Q: How can a nanobody grip a site where aromatic rings lie between acidic side chains and a lysine? It has to cover greasy surface while leaving the charges satisfied. The target is the ribosome-associated translation inhibitor RaiA from a Marinimicrobia bacterium.

Target sequence: MNINFTARHFRAPDDLRDYAKDAVVRFEKHFDRIDQCEIVMLHENSVFMTEINLHIPQHDLYAKSSSPNGFKSIQGCIDKISSQIVKIVDQWKKHR

Starting nanobody: EVQLVESGGGLVQAGGSLRLSCVASGITLSPDFLAWYRQPPGNERDWVATIKGKYTLYADSVKGRFTVSRDNAKNTLYLQMNSLEPEDTATYYCWDDKAKIWGQGTLVTVSS

Modelled complex:
């Protein structure tokens, strides 16, 4: 999986960048192939906003989450994408 | 009984240092996010610092002055506060994000 991290309008601390990259690696356990994962963060007015795009064959999954705590803005996106993954897996089981 | 207990607060002059402790009982401190928050008198509870494993993050107002850490053997979360300012006066709370529990708080008063 190719992971791209972009911080807009701020310099991301190493721990924030590293956490974001490590957090999205867990999506690999659900799919044989993930093409890429794009992580974009903004930090304005003491609030972090995270957007994650996960690109898998035939699906693009997207989430956005905000928090004064940068780790929680990332976790919010992880939780939302995980919910979408559950729905995809459930639909796949129903068509079998 | 599951609880978090903060200690180490008190009165300190500006420029001084304090170390806060948050001891968990009835549970092991989560390997997930642990955080410190503070509530200044008459204000809402503000985020201060977060730790998960090796990852730490700080609010801009305390960056470079405060250090969050944990000691798993003692089931304790710490906040080292250096170069304290009167604006740091607040009740400090610890938070376990997985357990969704707060401590009772420890008061820090920084005098000029």
């Amino acid at each position: 999986m190719n992971i791209n991290f972009t911080a807009r309008h701020f310099r991301a601390p190493d721990d924030l960048r590293d956490y974001a990259k490590d957090a999205v690696v867990r999506f690999e356990k659900h799919f044989d192939r993930i093409d890429q994962c794009e992580i974009v963060m903004l930090h304005e007015n003491s609030v972090f906003m995270t957007e994650i795009n996960l690109h898998i064959p035939q699906h693009d999954l997207y989430a956005k989450s905000s928090s004064p705590n940068g780790f929680k803005s990332i976790q919010g996106c992880i939780d939302k994408i995980s919910s979408q993954i559950v729905k995809i897996v459930d639909q796949w089981k129903k068509h079998r | 009984e599951v609880q978090l207990v903060e200690s180490g607060g008190g009165l300190v002059q500006a420029g001084g240092s304090l170390r806060l402790s948050c001891v968990a009982s009835g549970i092991t401190l989560s390997p997930d996010f642990l955080a410190w928050y503070r509530q200044p008198p008459g204000n809402e509870r503000d985020w201060v610092a977060t730790i998960k494993g090796k990852y730490t993050l700080y609010a801009d107002s305390v960056k470079g002055r405060f250090t969050v850490s944990r000691d798993n053997a003692k089931n304790t979360l710490y906040l080292q506060m250096n170069s304290l300012e009167p604006e740091d006066t607040a009740t400090y709370y610890c938070w376990d994000d997985k357990a969704k529990i707060w401590g009772q708080g420890t008061l820090v008063t920084v005098s000029s």

A: The site spans two helices and nearby loops, with target Tyr19 and Phe71 supplying rings, Asp15, Asp18 and Asp22 the acids, and Lys72 a positive charge. Numbering is sequential along each chain, with no antibody scheme. All structures and binding effects here come from evaluating computer models, not from measurement. Each variant is compared with the parent, the best design so far.

Q: What happens on mutating the binder's tyrosine 55 to glycine, in CDR2?

A: Tyr55 lies against target Asp15, Asp18, Tyr19 and Phe71 and hydrogen-bonds to Asp22. The mutation is predicted to impair binding, and no reliable pose emerges. Glycine probably leaves that whole surface uncovered.

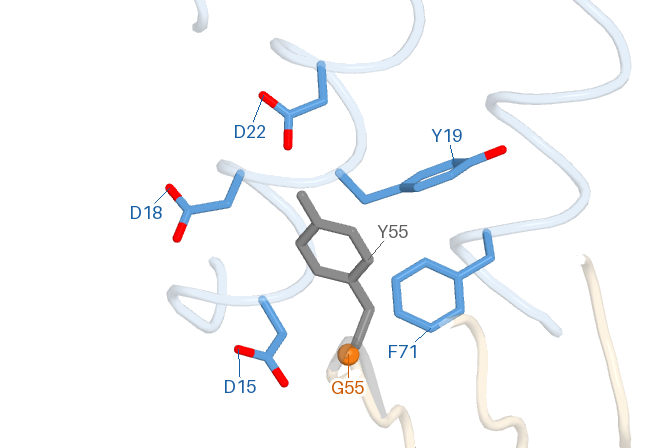
Tyrosine 55 to glycine, overlaid on the parent's pose near target Asp15, Asp18, Tyr19, Asp22 and Phe71, with the old side chain gray, the new orange and target residues blue. Only one of the repeated predictions is pictured each time, with dashes for its possible hydrogen bonds; the text follows the consensus of the predictions, so the two can differ.

Q: What about leucine 29 to phenylalanine together with lysine 52 to serine?

A: Leu29, in CDR1, has no steady target contact, while Lys52, in CDR2, sits near the like charge of target Arg26. The pair is predicted to improve binding and becomes the parent. Ser52 rests against target Phe71, Phe29 still makes no lasting contact, and binder Thr56 loses a hydrogen bond to target Asp15. Relief of repulsion is plausible, but this variant cannot separate the two mutations.

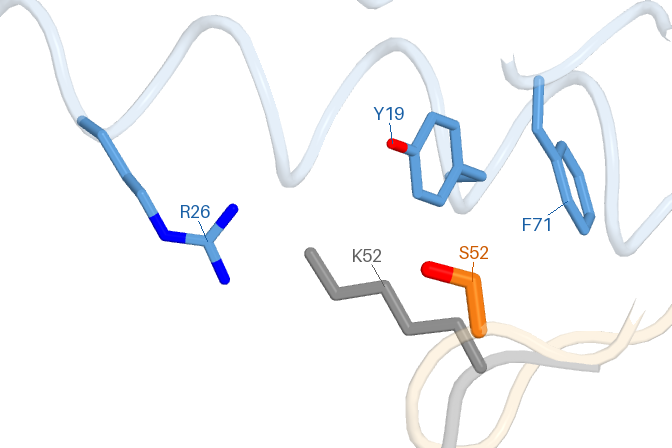
Lysine 52 to serine, with target Tyr19, Arg26 and Phe71.

Q: And serine 52 to glycine with tyrosine 55 to histidine?

A: Both residues touch target Phe71, and Tyr55 also covers Asp15, Asp18 and Tyr19. Binding is predicted to be greatly impaired, with no dependable pose. Both side chains shrink, so lost packing at either could be responsible.

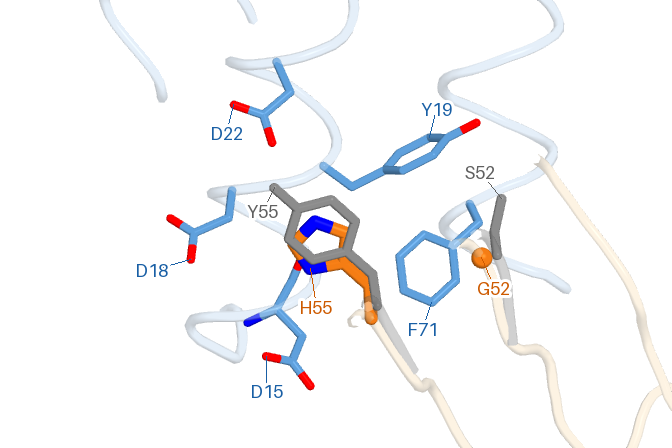
Tyrosine 55 to histidine and serine 52 to glycine, with target Asp15, Tyr19, Asp22 and Phe71.

Q: How does phenylalanine 33 to glutamate fare, in CDR1?

A: Phe33 contacts target Tyr19, Phe71, Lys72 and Gln75. In this parent, the mutation is predicted to impair binding severely, leaving the placement uncertain. Perhaps the carboxylate finds no partner here to make up for the lost ring.

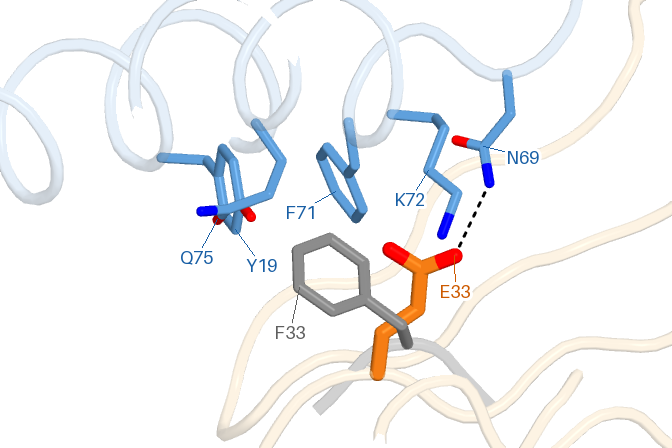
Phenylalanine 33 to glutamate, with target Tyr19, Asn69, Phe71, Lys72 and Gln75.

Q: What does threonine 50 to serine do, in CDR2?

A: Thr50 hydrogen-bonds to target Asn69 and presses against both Asn69 and Phe71. Dropping its methyl group is predicted to improve binding, so Ser50 joins the parent. Serine keeps the hydrogen bond and the Phe71 contact but no longer packs against Asn69, which suggests that the hydroxyl is useful and the methyl was crowding.

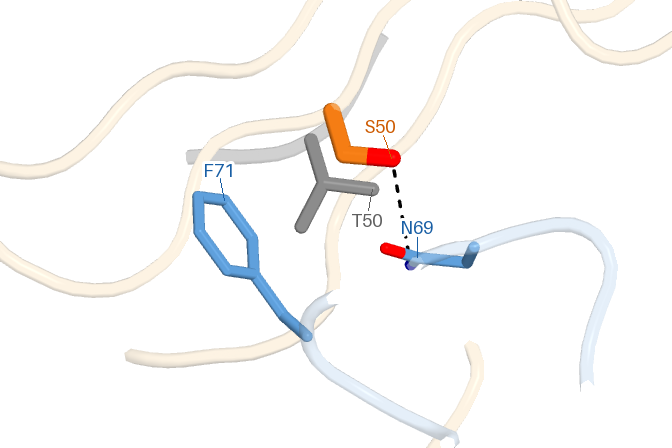
Threonine 50 to serine, with target Asn69 and Phe71.

Q: And leucine 57 to isoleucine, also in CDR2?

A: Leu57 nestles among target Pro13, Leu16, Phe48, Gly70 and Phe71. The isomer is predicted to impair binding. Ile57 gains Asp15 but loses Phe48 and Gly70, and the pose shifts. Binder Trp47 leaves target Pro68 and Asn69, and Ser50 loses its hydrogen bond, although binder Leu34 and Tyr37 form new ones to that loop. Branching nearer the backbone probably fits this hollow less well.

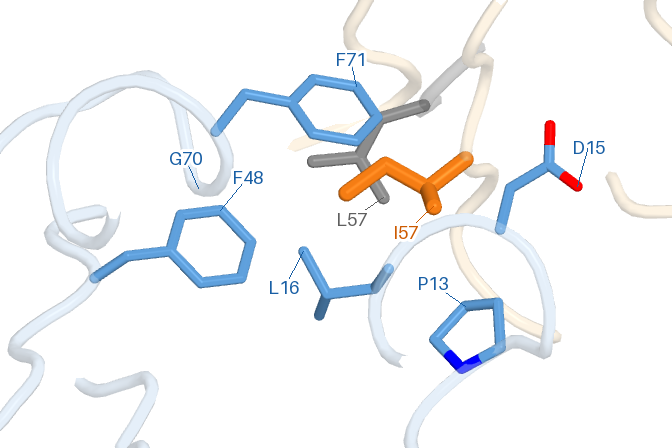
Leucine 57 to isoleucine, with target Pro13, Leu16, Phe48, Gly70 and Phe71.

Q: What follows from isoleucine 51 to lysine?

A: This CDR2 residue only grazes target Phe71, yet the mutation is predicted to impair binding heavily. Lys51 makes a backbone hydrogen bond to target Asn69 in a shifted pose, which again costs the Trp47 packing and the Ser50 hydrogen bond. Ile51 may support the binder's own loop, something its target contacts cannot show.

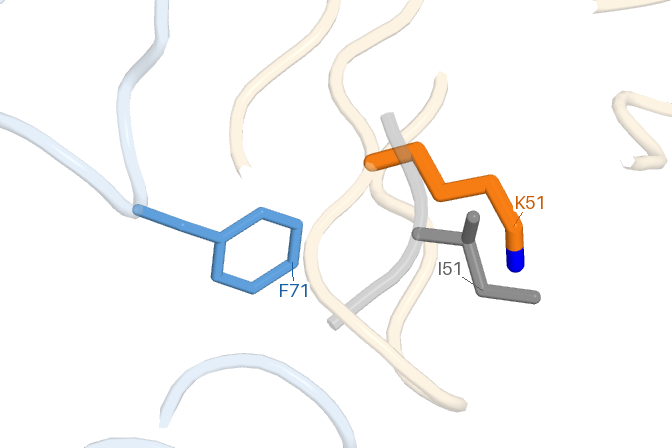
Isoleucine 51 to lysine, with target Phe71.

Q: What about serine 50 to aspartate?

A: Ser50 bonds to target Asn69 and touches Phe71. Aspartate is predicted to impair binding. The pose moves, and Asp50 lies against both residues while hydrogen-bonding to the backbone of target Gly70 instead. A bulkier, charged group seems to suit this tight spot less than a small hydroxyl does.

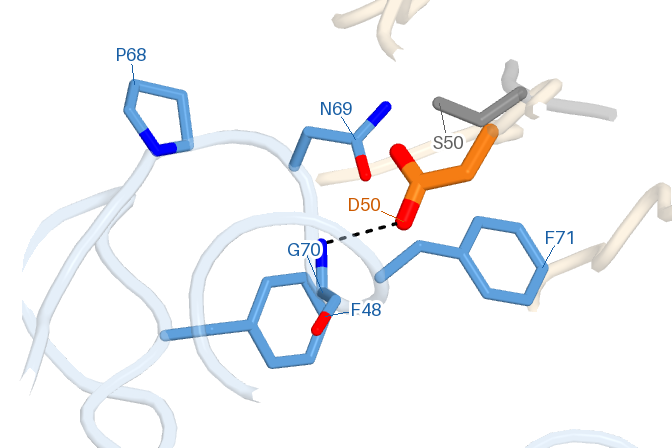
Serine 50 to aspartate, with target Asn69, Gly70 and Phe71.

Q: And leucine 57 to asparagine?

A: Leu57 fills the largely nonpolar hollow by target Leu16, Phe48 and Phe71. The amide is predicted to impair binding sharply, and no convincing pose results. Asparagine resembles leucine in shape, so burying its polar atoms is the likely cost.

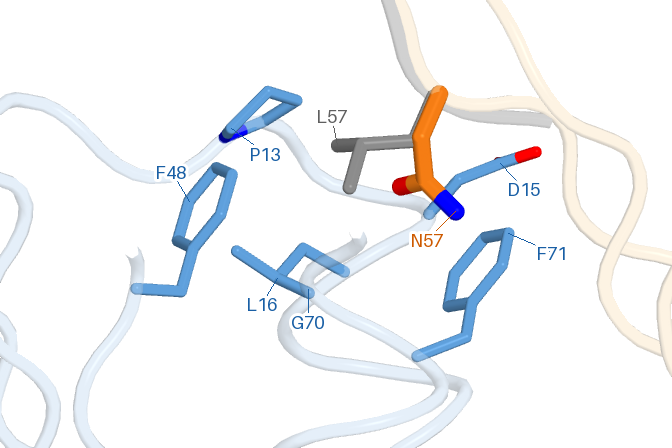
Leucine 57 to asparagine, overlaid on the parent's pose near target Leu16, Phe48 and Phe71.

Q: What does threonine 56 to proline do?

A: Thr56, in CDR2, hydrogen-bonds to target Asp15 through its backbone. Proline is predicted to impair binding greatly, and the complex has no settled arrangement. It lacks a backbone NH and restricts the loop's shape, either of which could break that link.

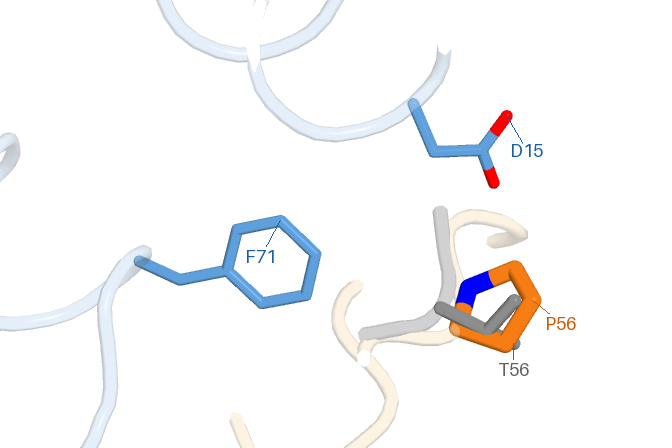
Threonine 56 to proline, overlaid on the parent's pose near target Asp15 and Phe71.

Q: How about tyrosine 55 to tryptophan with aspartate 97 to serine?

A: Tyr55 spans the target's Asp15 to Asp22 stretch, and Asp97, in CDR3, forms a salt bridge with target Lys72. Together the mutations are predicted to impair binding severely. The nanobody docks differently, with Trp55 on target Gln91 and His95, and Ser97 bonded to target Asp60. The larger ring, the lost charge or both may dislodge it.

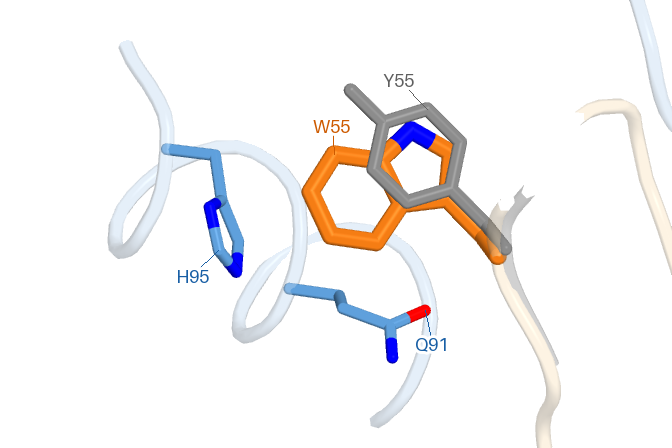
Tyrosine 55 to tryptophan, with the old binder overlaid on the new pose near target Gln91 and His95.

Q: What if the mutation is serine 52 to lysine, the starting residue?

A: Ser52 sits against target Phe71. Restoring lysine is predicted to impair binding strongly, with no trustworthy pose. This isolates position 52 and supports serine in the current parent, perhaps because lysine brings back bulk and a positive charge near target Arg26.

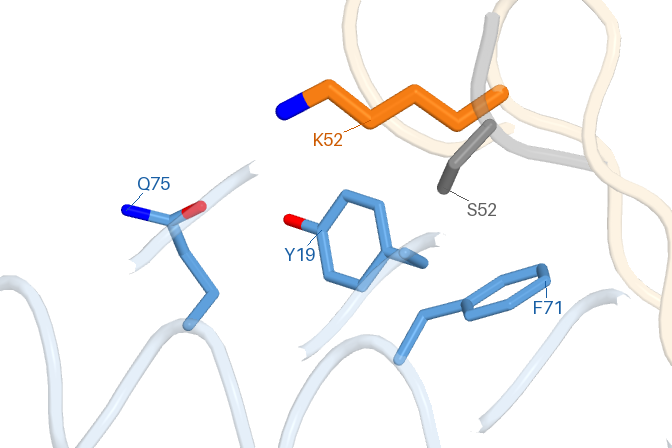
Serine 52 to lysine, with target Tyr19, Phe71 and Gln75.

Q: And serine 52 to asparagine with tyrosine 55 to threonine?

A: The two residues share target Phe71, and Tyr55 also reaches Tyr19 and Asp22. This combination is predicted to impair binding badly and yields no clear docking. Threonine may be too short or asparagine too large, and the effects cannot be told apart.

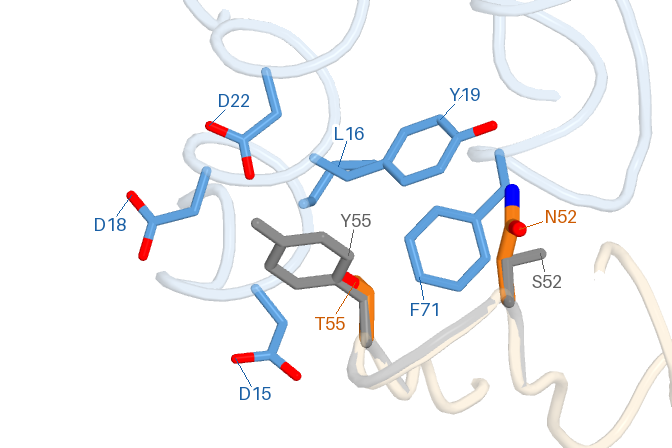
Tyrosine 55 to threonine and serine 52 to asparagine, overlaid on the parent's pose near target Tyr19, Asp22 and Phe71.

Q: With target acids nearby, what about tyrosine 55 to arginine?

A: Tyr55 touches target Asp15, Asp18 and Asp22, as well as the rings of Tyr19 and Phe71. Arginine is predicted to impair binding by a wide margin, and the pose is unresolved. Opposite charge apparently cannot replace a ring that fits this surface and presents a hydroxyl to Asp22.

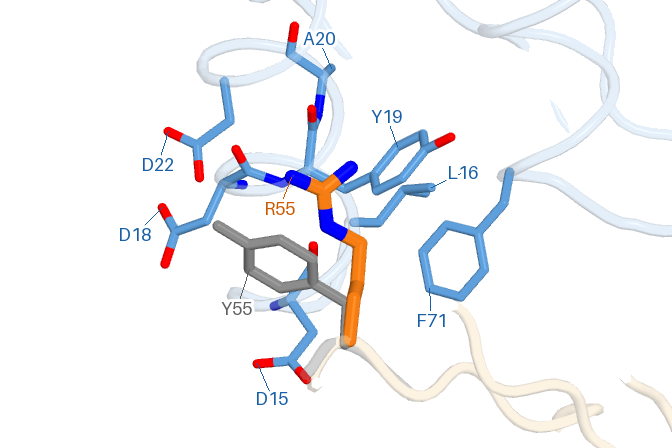
Tyrosine 55 to arginine, overlaid on the parent's pose near target Asp15, Asp18, Tyr19, Asp22 and Phe71.

Q: What comes of phenylalanine 33 to tyrosine?

A: Phe33 meets target Tyr19, Phe71, Lys72 and Gln75. The added hydroxyl is predicted to impair binding greatly. Tyr33 hydrogen-bonds to Tyr19 and Gln75 and keeps the packing except on Lys72. These contacts do not explain so large a drop.

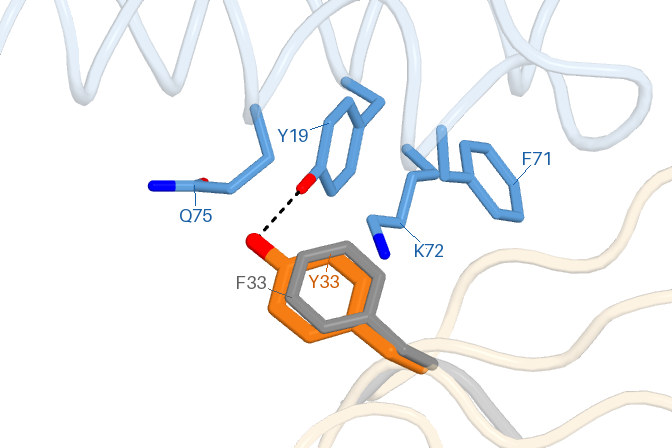
Phenylalanine 33 to tyrosine, with target Tyr19, Phe71, Lys72 and Gln75.

Q: And phenylalanine 33 to glutamate, now that the parent carries Ser50?

A: Phe33 has the same four neighbors, including target Phe71. This time the mutation is predicted to improve binding, and it enters the parent. Glu33 hydrogen-bonds to target Asn69 and lies against Phe71. Binder Tyr55 gains packing on target Asp22, while Trp47 and Leu57 lose target Phe48, and Asp97 packs less on Lys72 but keeps its salt bridge. The two glutamate variants differ only at position 50, so serine may leave room to reach Asn69, though such a reversal could also reflect uncertainty in the predictions.

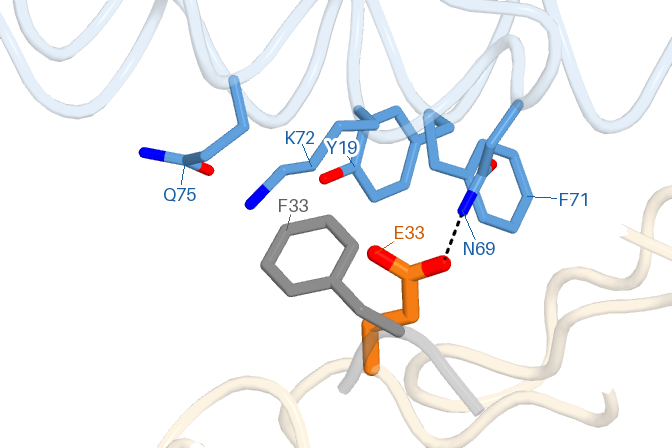
Phenylalanine 33 to glutamate in the Ser50 parent, with target Tyr19, Asn69, Phe71, Lys72 and Gln75.

Q: What about threonine 56 to lysine?

A: Thr56 holds target Asp15 by a backbone hydrogen bond. Lysine is predicted to leave binding essentially unchanged, so the parent stays. Lys56 keeps that bond, suggesting that the backbone matters more here than the side chain.

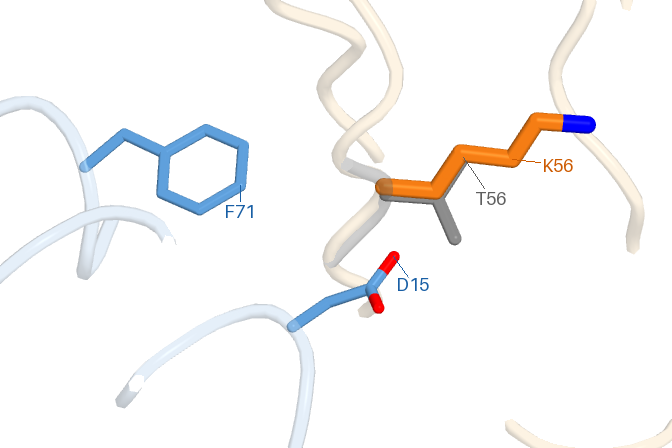
Threonine 56 to lysine, with target Asp15 and Phe71.

Q: Which design is best overall?

A: The one carrying Phe29, Glu33, Ser50 and Ser52. It is predicted to bind far better than the start, with a confidently modelled interface, although Phe29's own contribution is unknown.

Final nanobody: EVQLVESGGGLVQAGGSLRLSCVASGITFSPDELAWYRQPPGNERDWVASISGKYTLYADSVKGRFTVSRDNAKNTLYLQMNSLEPEDTATYYCWDDKAKIWGQGTLVTVSS

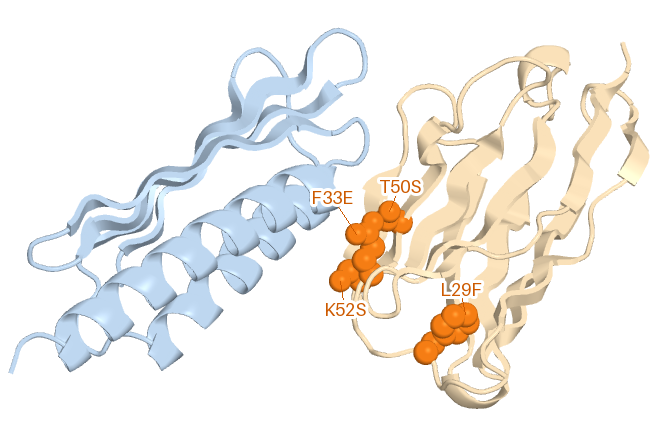
The final complex, with the target pale blue, the binder pale orange and the side chains that differ from the start as orange spheres.

Q: What does this target want from a binder?

A: The predictions favor surrounding target Phe71 with closely fitting side chains while hydrogen-bonding to Asn69. On the binder, that means small serines at 50 and 52, and glutamate at 33, which is favored only alongside Ser50. Tyr55 covers the target's acidic helix and bonds to Asp22, Leu57 supplies nonpolar packing by Leu16, and position 56 offers its backbone to Asp15. Framework Trp47 on the target's Pro68 and Asn69, and Asp97 paired with Lys72, complete the modelled interface, though neither is varied alone.

The predictions disfavor tyrosine at 33, aspartate at 50, lysine at 51 or 52, proline at 56, and isoleucine or asparagine at 57. No variant that replaces Tyr55 is favored.